Fitting an antibody to a DksA C4-type domain protein

Charged and oily side chains lie close together on this site of a DksA C4-type domain-containing protein from Chloroflexota. A binder has to cover the hydrophobic patches while accommodating both acids and arginines, which are costly to strip of water unless they find a partner.

Target sequence: MAIDRLPRAEARVTEGQREAIEEAMRIIVEEDRERGVDPFATFGCRRCGKQRQLIGSVDYEGIRLCNSCATRFEMARMTGKARSAAAFVGQTTNAH

Starting antibody Fv: VH: EVQLQESGAELMKPGASVKISCKATGYFSRRGSWEWIKQRPGHSLEWIGEILPFINQAYYNEKVKGKVTFTADASSNTAYMQLSSLTSEDSAVYYCARWGENKQYWGQGTTLTVSS VL: DIELTQSPATLSVTPGDSVSLSCRASQSVSEFLHWYQQKSHESPRLLIKYASELLSGIPSRFSGSGSGTDFTLSINSVETEDFGVYFCQQTLDDPFTFGGGTKLDIK

Modelled complex:
Amino acid sequence: MAIDRLPRAEARVTEGQREAIEEAMRIIVEEDRERGVDPFATFGCRRCGKQRQLIGSVDYEGIRLCNSCATRFEMARMTGKARSAAAFVGQTTNAH
Amino acid sequence: EVQLQESGAELMKPGASVKISCKATGYFSRRGSWEWIKQRPGHSLEWIGEILPFINQAYYNEKVKGKVTFTADASSNTAYMQLSSLTSEDSAVYYCARWGENKQYWGQGTTLTVSS
Amino acid sequence: DIELTQSPATLSVTPGDSVSLSCRASQSVSEFLHWYQQKSHESPRLLIKYASELLSGIPSRFSGSGSGTDFTLSINSVETEDFGVYFCQQTLDDPFTFGGGTKLDIK
């Protein structure tokens, strides 16, 4: 994973913040299962570039991230390392 | 079908506070953001910020820091924006919006008038 | 903040004309630029996301192009329901700023 490093001080999520984000992400997986989202449906995740399950994915201003990448994005957003999902996606690709 | 319905128009005096609501009817996902946008008469749209209730996070335009507070009630599918210390510069239409899976949803707008 | 400059401010046309509206960003926003239409007394409506992706239900006479700092919304053969104000918005960097708008008027 390629991430531009800035000269300013780096913030990190607390253990409690990380746990809260991870729990929230587990809850949306259960929400999708309860709503009957197709457990075999997949999509192309814009951050990791892989086909990922639709269950537990999050849409950010029209950009869909898989559950794992959404978890990482929320931590990056909270600490200011990415100011949008668009910026988060751009941190791993230089195409276009 | 999903609709966002905002609270009614408000006439307020300078220095007061107001709380505008935005209720989603139809399917409501806990995830995703509730966006808030301001539009003064004859002006462009101004992004105020967003709240993501499912992770209890809010992000504000720095220009409104200290003026605006977002909250949400997941059980009622309702987001709220509170504006404090009202001035005439707060007179505007306030929209809520959400990105859906294949479209974007906007409330009808709440007109706020602040006058002496 | 990323500033978006729209031109022209007003464009007067006759139904059937084809038009192009410009949006220029103060720094690159890559493809993370969206176009909205707002008719009098209505909420904005998203027409195009990511510079060129037409939303479902939007007539094919609308199209978008551009990347980086220069973006264009094109309307082929303007219809009477197209009159209103058009805004661009970037979502690369918060605050997610809008342009000043282009008013499309009937002449």

The structures are computed, and each effect comes from comparing modelled interfaces, with nothing measured. Numbering is sequential along each chain. Antibody residues are marked heavy or light, and all others belong to the target. Each variant is built on and compared with the reference, the best design so far.

Heavy Glu50, in CDR-H2, forms a salt bridge with Arg77 but sits near the like-charged Glu61. How does heavy E50Y fare against the starting design?

Prediction: It fares far worse. The antibody adopts a different pose, with the tyrosine against Met78. Losing the acid, or adding a bulky ring, probably outweighs any relief from repulsion.

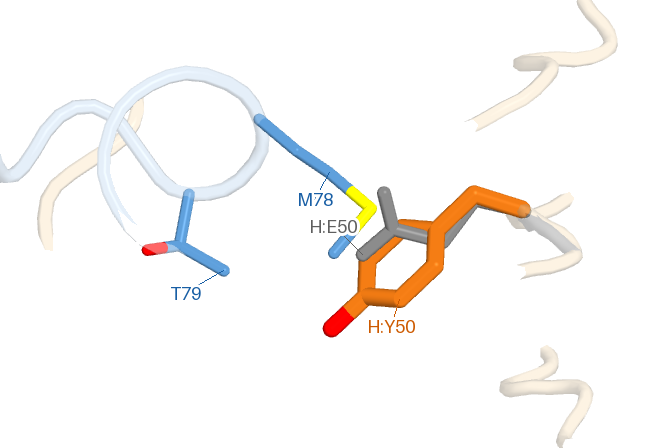
Heavy E50Y near Met78 and Thr79, with the old binder laid onto the new pose, the old side chain gray, the new one orange and target residues blue. Dashes in these pictures mark polar contacts in a single prediction; some don't hold up in repeat predictions, and the text doesn't count them.

Light Asp94, in CDR-L3, pairs with Arg77 and rests against Arg83. Is light D94L positive, negative or null for affinity?

Prediction: Positive, most likely, and it becomes the reference. The new residue hydrogen-bonds to Arg83 through its backbone, while heavy Tyr59 gains a hydrogen bond to Arg77. The salt bridge may be dispensable because Arg77 has other partners.

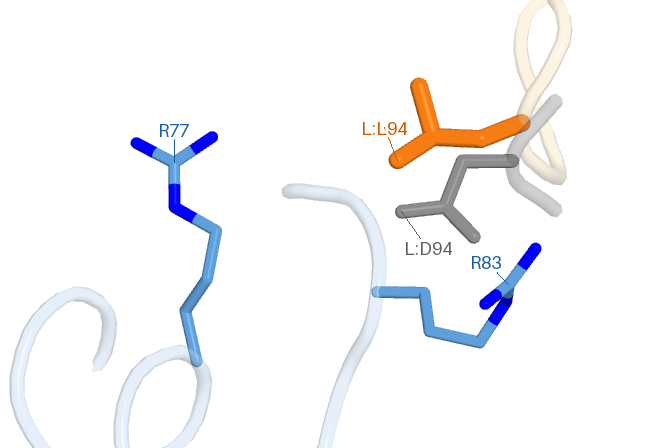
Light D94L beside Arg77 and Arg83.

Heavy Arg30, in CDR-H1, lies against Glu31, and light Thr91, in CDR-L3, against Glu61. Does combining heavy R30S with light T91I enhance binding?

Prediction: Yes, it does, and both mutations are carried forward. Light Ile91 reaches Ile63 as well as Glu61. Heavy Ser30 only grazes the target, but heavy Arg31 gains a salt bridge to Glu31. Better hydrophobic packing and the new charge pair could each contribute.

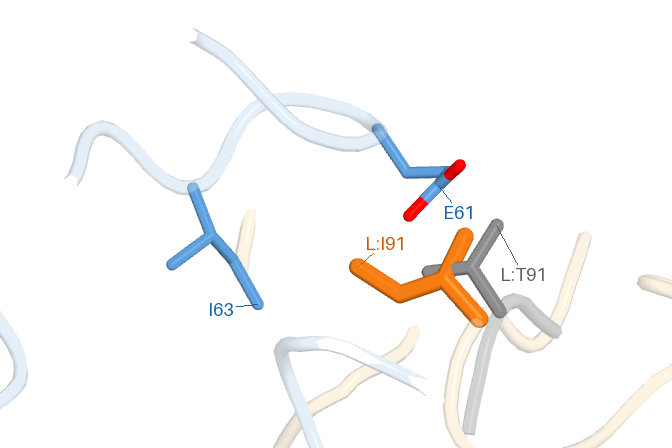
Light T91I beside Glu61 and Ile63.

Heavy Ser33 skims Asp59 and Glu61, while heavy Tyr59 lies against Arg77 and hydrogen-bonds to it. How do heavy S33P and Y59F alter recognition?

Prediction: Recognition is essentially unchanged, and the reference stays. The proline makes little contact, and the phenylalanine still covers Arg77 without the hydrogen bond. Heavy Arg31 loses its salt bridges, perhaps offset by new hydrogen bonds from heavy Ser29 and Ser30 to Glu31.

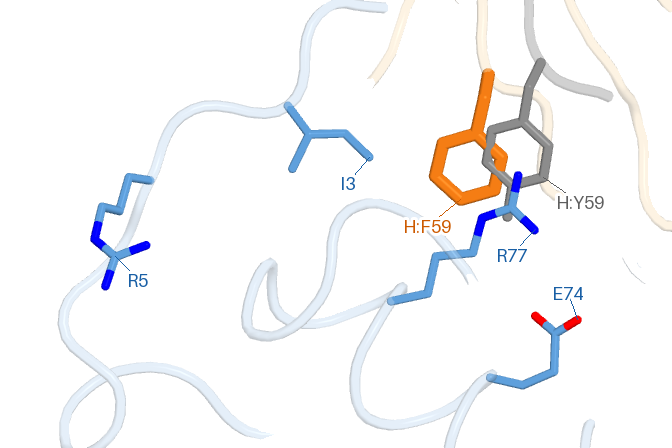
Heavy Y59F with Ile3, Arg5, Glu74 and Arg77.

In CDR-L3, the backbone of light Leu94 bonds to Arg83, and light Phe96 sits against Glu61 and Ser84. How does the variant with light L94V and F96S fare?

Prediction: It fares much worse. The valine preserves the backbone bond, but the serine has no lasting contact with the target. A gap left by the ring is a plausible cause, though the valine may share the blame.

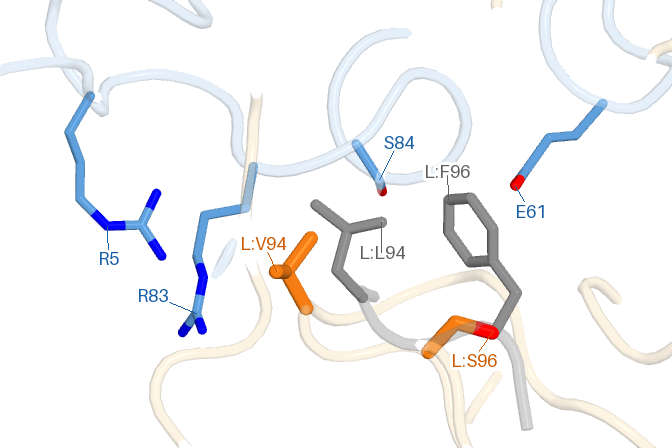
Light L94V and F96S with Arg5, Glu61, Arg83 and Ser84.

Light Phe32, in CDR-L1, covers Ile63, Ala86 and Val89. How does light F32E rate for affinity?

Prediction: Negative, most likely. The glutamate pairs with Arg46, but light Glu53 loses its own bridge to that arginine, and of the oily patch only Ala86 remains in contact. The mutation seems to give up hydrophobic burial merely to exchange one salt bridge for another.

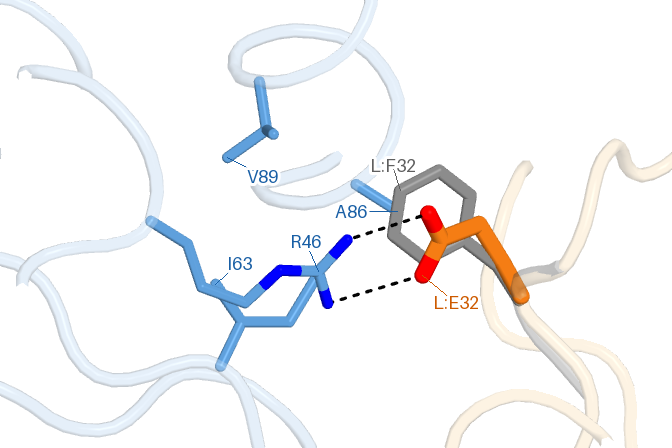
Light F32E with Arg46, Ile63, Ala86 and Val89.

Heavy Glu50 pairs with Arg77 close to Glu61, and heavy Glu101, in CDR-H3, brushes Leu54 and Arg64. Do heavy E50I and E101R enhance binding?

Prediction: No, they reduce it sharply. The model cannot place this antibody reliably, so its contacts offer no explanation. Removing an acid beside Arg77 and adding a positive charge near Arg64 are both suspects.

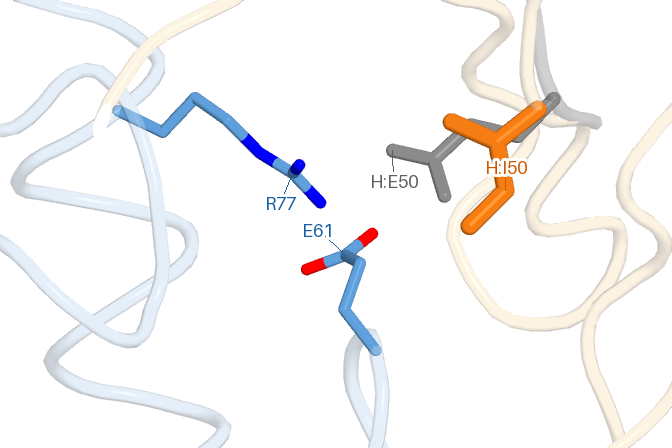
Heavy E50I near Glu61 and Arg77, with the variant laid onto the earlier design's pose.

Heavy Trp99, in CDR-H3, spreads across Asp59, Glu61 and Gly62. How does heavy W99R alter recognition?

Prediction: Recognition worsens. The arginine makes a salt bridge with Glu61, but the pose shifts and heavy Leu52 leaves Tyr60. Despite its acids, this stretch appears better suited to a broad, flat ring than to a flexible countercharge.

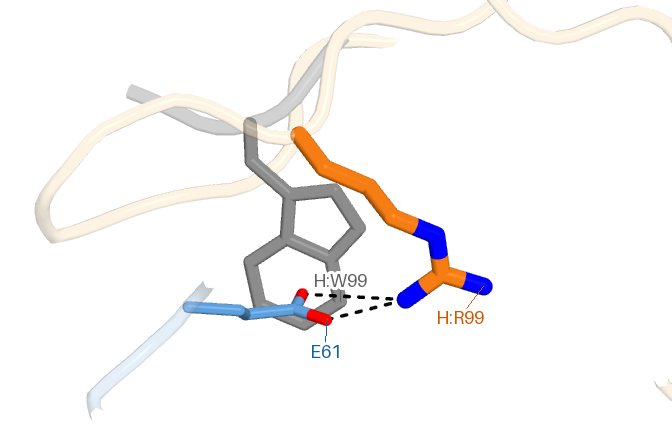
Heavy W99R beside Glu61, with the old binder laid onto the new pose.

Heavy Leu52, in CDR-H2, touches Tyr60, and light Phe96 meets Glu61 and Ser84. How does the variant with heavy L52I and light F96L fare?

Prediction: It fares far worse. The isoleucine contacts Arg77 instead of Tyr60, heavy Tyr59 loses its hydrogen bond to Arg77, and light Leu96 no longer reaches Ser84. Both mutations keep a hydrophobic side chain, which suggests that shape matters at one or both positions.

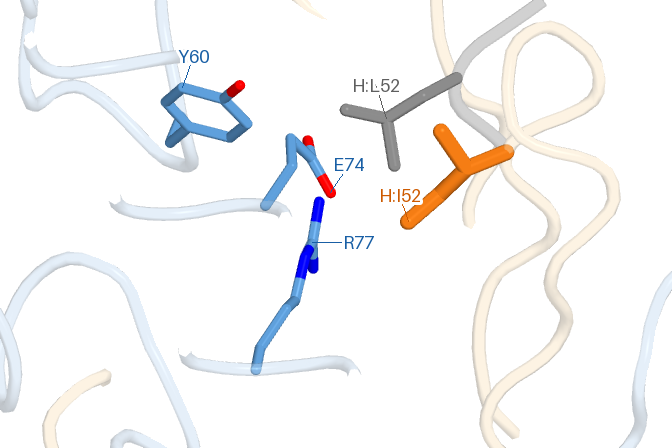
Heavy L52I with Tyr60, Glu74 and Arg77.

Light Leu94 holds Arg83 through a backbone hydrogen bond. Is light L94F positive, negative or null for affinity?

Prediction: Strongly negative, most likely. The phenylalanine only grazes Arg77 and Arg83, the backbone bond disappears, and light Asp93 stops packing against Arg83. The ring may be too bulky for the loop to sit as before.

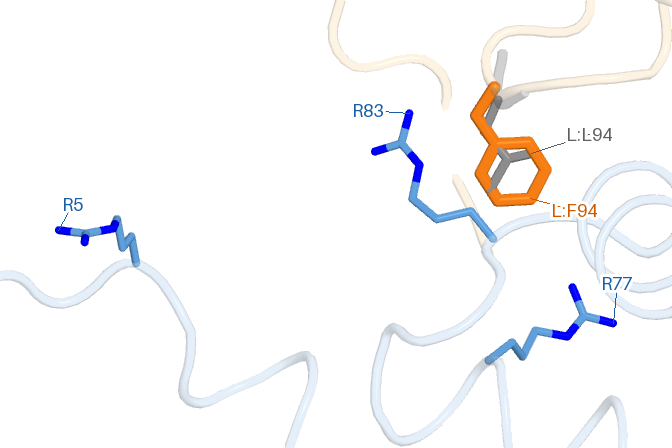
Light L94F with Arg5, Arg77 and Arg83.

Heavy Arg31 lies on Ile28 and bridges to Glu31 and Asp32, while heavy Tyr59 both covers and hydrogen-bonds to Arg77. Do heavy R31Y and Y59D enhance binding?

Prediction: No, they reduce it. Heavy Tyr31 keeps the Ile28 contact and hydrogen-bonds to Glu31, but cannot form salt bridges. Heavy Asp59 pairs with Arg77, at the expense of the ring's packing. Either trade could account for the decline.

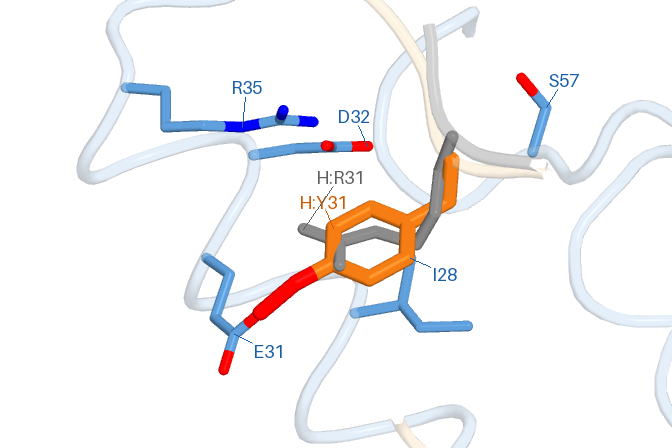
Heavy R31Y with Ile28, Glu31, Asp32, Arg35 and Ser57.

Heavy Phe28 bonds to Arg35 through its backbone, and light Glu53, in CDR-L2, pairs with Arg46. How do heavy F28L and light E53I alter recognition?

Prediction: Recognition is about the same, so neither is kept. The leucine scarcely meets Arg35, and the isoleucine has no stable target contact. The lost bonds probably contribute little, as is common for polar contacts open to water.

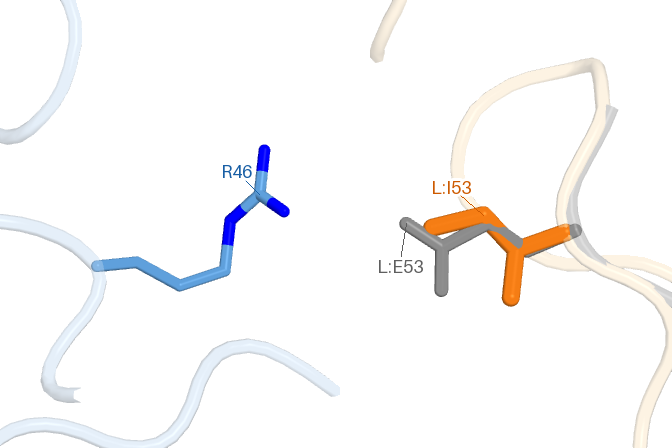
Light E53I near Arg46.

Next to heavy Phe28 and its backbone bond with Arg35, heavy Ser29 skims Arg35 and Val37. How does the variant with heavy F28V and S29K fare?

Prediction: It fares about equally, and the reference stays. The valine retains the backbone bond, so the ring seems unnecessary for it. The lysine only brushes Arg35, perhaps keeping its charge out in the solvent.

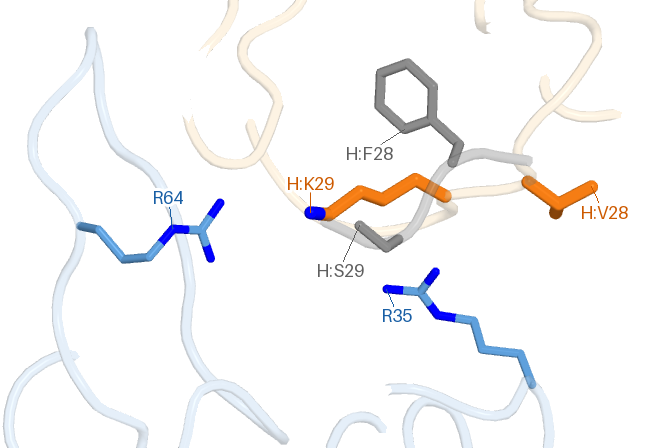
Heavy F28V and S29K near Arg35 and Arg64, with the old binder laid onto the new pose.

Heavy Ser29 has only glancing contact with Arg35 and Val37, as does heavy Glu101 with Leu54 and Arg64. How do heavy S29D and E101N rate for affinity?

Prediction: Positive, most likely, and both enter the reference. Heavy Asp29 settles against Leu54 and forms a salt bridge with Arg64, which heavy Asn101 merely skims. Heavy Arg31 adds a backbone-to-backbone hydrogen bond with Ser57. The pair may work by moving an acid to where it can engage Arg64, although neither mutation is tested alone.

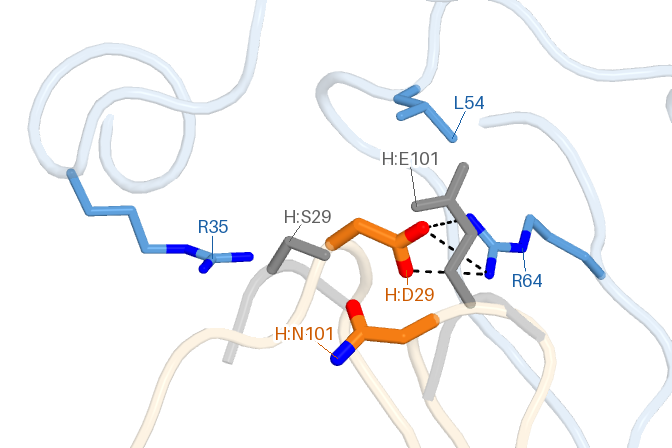
Heavy S29D and E101N with Arg35, Leu54 and Arg64.

Heavy Arg31 now combines its salt bridges to Glu31 and Asp32 with backbone bonds to Ser57 and Asp59. Light Asp93, in CDR-L3, pairs with Arg83. Do heavy R31I and light D93W enhance binding?

Prediction: No, they reduce it greatly. The isoleucine keeps only the packing against Ile28, the tryptophan finds no steady partner, and light Leu94 loses its backbone bond to Arg83. Stripping polar anchors from both chains is the likely cost.

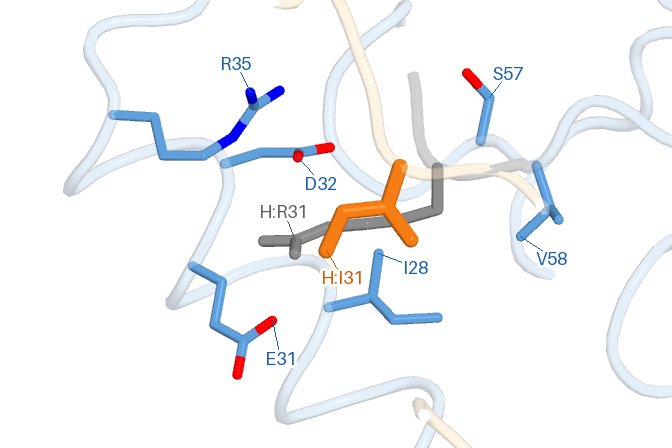
Heavy R31I with Ile28, Glu31, Asp32, Arg35, Ser57 and Val58.

Heavy Leu52 rests on Tyr60, and light Phe32 on Ile63, Ala86 and Val89. How do heavy L52R and light F32N alter recognition?

Prediction: Recognition worsens markedly. The arginine keeps Tyr60 and pairs with Glu74, but comes close to the like-charged Arg77. The asparagine touches only Ala86, and heavy Asp29 loses its bridge to Arg64. Repulsion and an uncovered hydrophobic patch may both contribute.

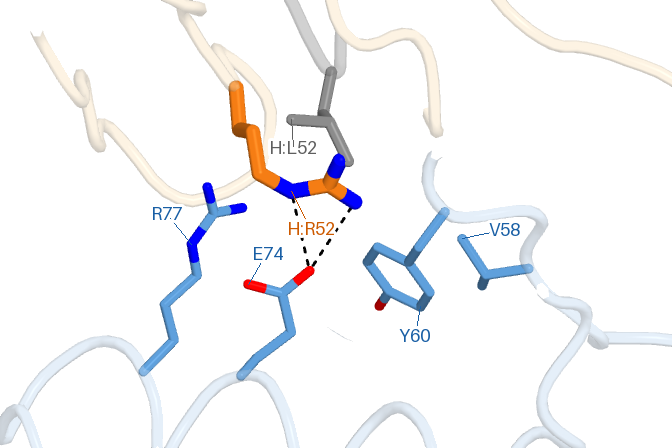
Heavy L52R with Val58, Tyr60, Glu74 and Arg77.

Heavy Tyr27, in CDR-H1, makes faint contact with Arg35, Val37 and Asp38. How does heavy Y27W fare?

Prediction: It fares about equally and is not kept. The larger ring settles against Val37, but this contact is probably too peripheral to add much.

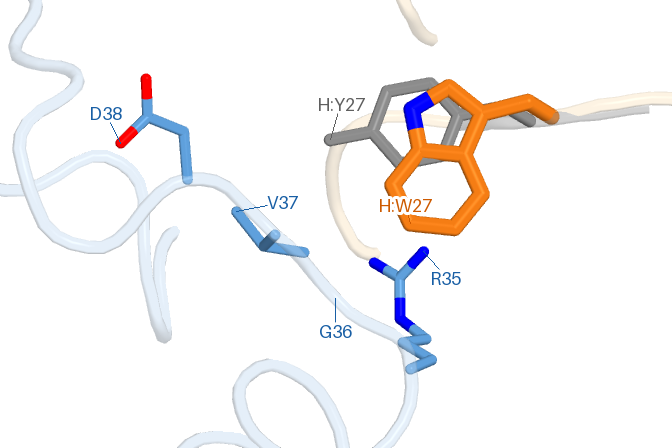
Heavy Y27W with Arg35, Gly36, Val37 and Asp38.

Light Tyr50, in CDR-L2, packs against Arg46, Gly62 and Ile63 and hydrogen-bonds to the backbone of the latter two. Light Leu92 covers Ala86 and Ala87, with its backbone bonded to Ser84. How do light Y50Q and L92M rate for affinity?

Prediction: Null, most likely, so the reference stays. The methionine reproduces the leucine's contacts. The glutamine hydrogen-bonds to Arg46 and the Gly62 backbone, while light Glu31 and Phe32 also engage Arg46, which may make up for the missing ring.

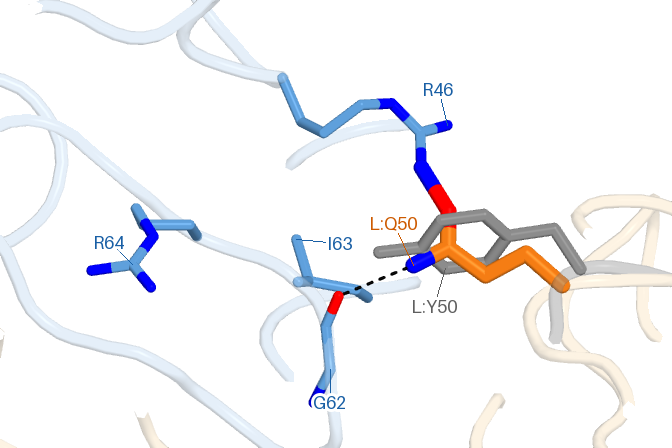
Light Y50Q with Arg46, Gly62, Ile63 and Arg64.

The best design overall carries heavy S29D, R30S and E101N with light T91I and D94L. It is predicted to bind far better than the starting antibody, and its interface is modelled with confidence.

Final sequence: VH: EVQLQESGAELMKPGASVKISCKATGYFDSRGSWEWIKQRPGHSLEWIGEILPFINQAYYNEKVKGKVTFTADASSNTAYMQLSSLTSEDSAVYYCARWGNNKQYWGQGTTLTVSS VL: DIELTQSPATLSVTPGDSVSLSCRASQSVSEFLHWYQQKSHESPRLLIKYASELLSGIPSRFSGSGSGTDFTLSINSVETEDFGVYFCQQILDLPFTFGGGTKLDIK

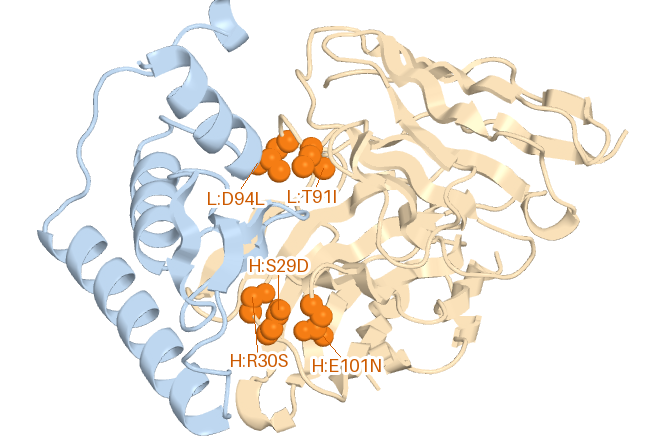
The final complex, with the target pale blue, the binder pale orange and side chains that differ from the start shown as orange spheres.

The predictions favor a hydrophobic and aromatic core around the target's stretch from Asp59 to Ile63. The clearest cases are tryptophan at heavy 99, over Asp59, Glu61 and Gly62, and phenylalanine at light 32, over Ile63, Ala86 and Val89. At light 94 they favor leucine over aspartate or phenylalanine. Isoleucine at light 91, leucine at heavy 52 and phenylalanine at light 96 also appear to suit the site, though that evidence comes from paired mutations.

Around this core, the predictions favor keeping glutamate at heavy 50, even though it lies near Glu61 and shows no bridge to Arg77 in the final model. Paired mutations also point to arginine at heavy 31 for Glu31 and Asp32, aspartate at heavy 29 for Arg64, aspartate at light 93 for Arg83, and a ring at heavy 59 against Arg77. Heavy 27 and 28 and light 50, 53 and 92 appear to tolerate the changes tried. The main things to avoid are extra bulk at light 94, smaller side chains at light 96, and giving up a well-packed ring in the core for the sake of a salt bridge.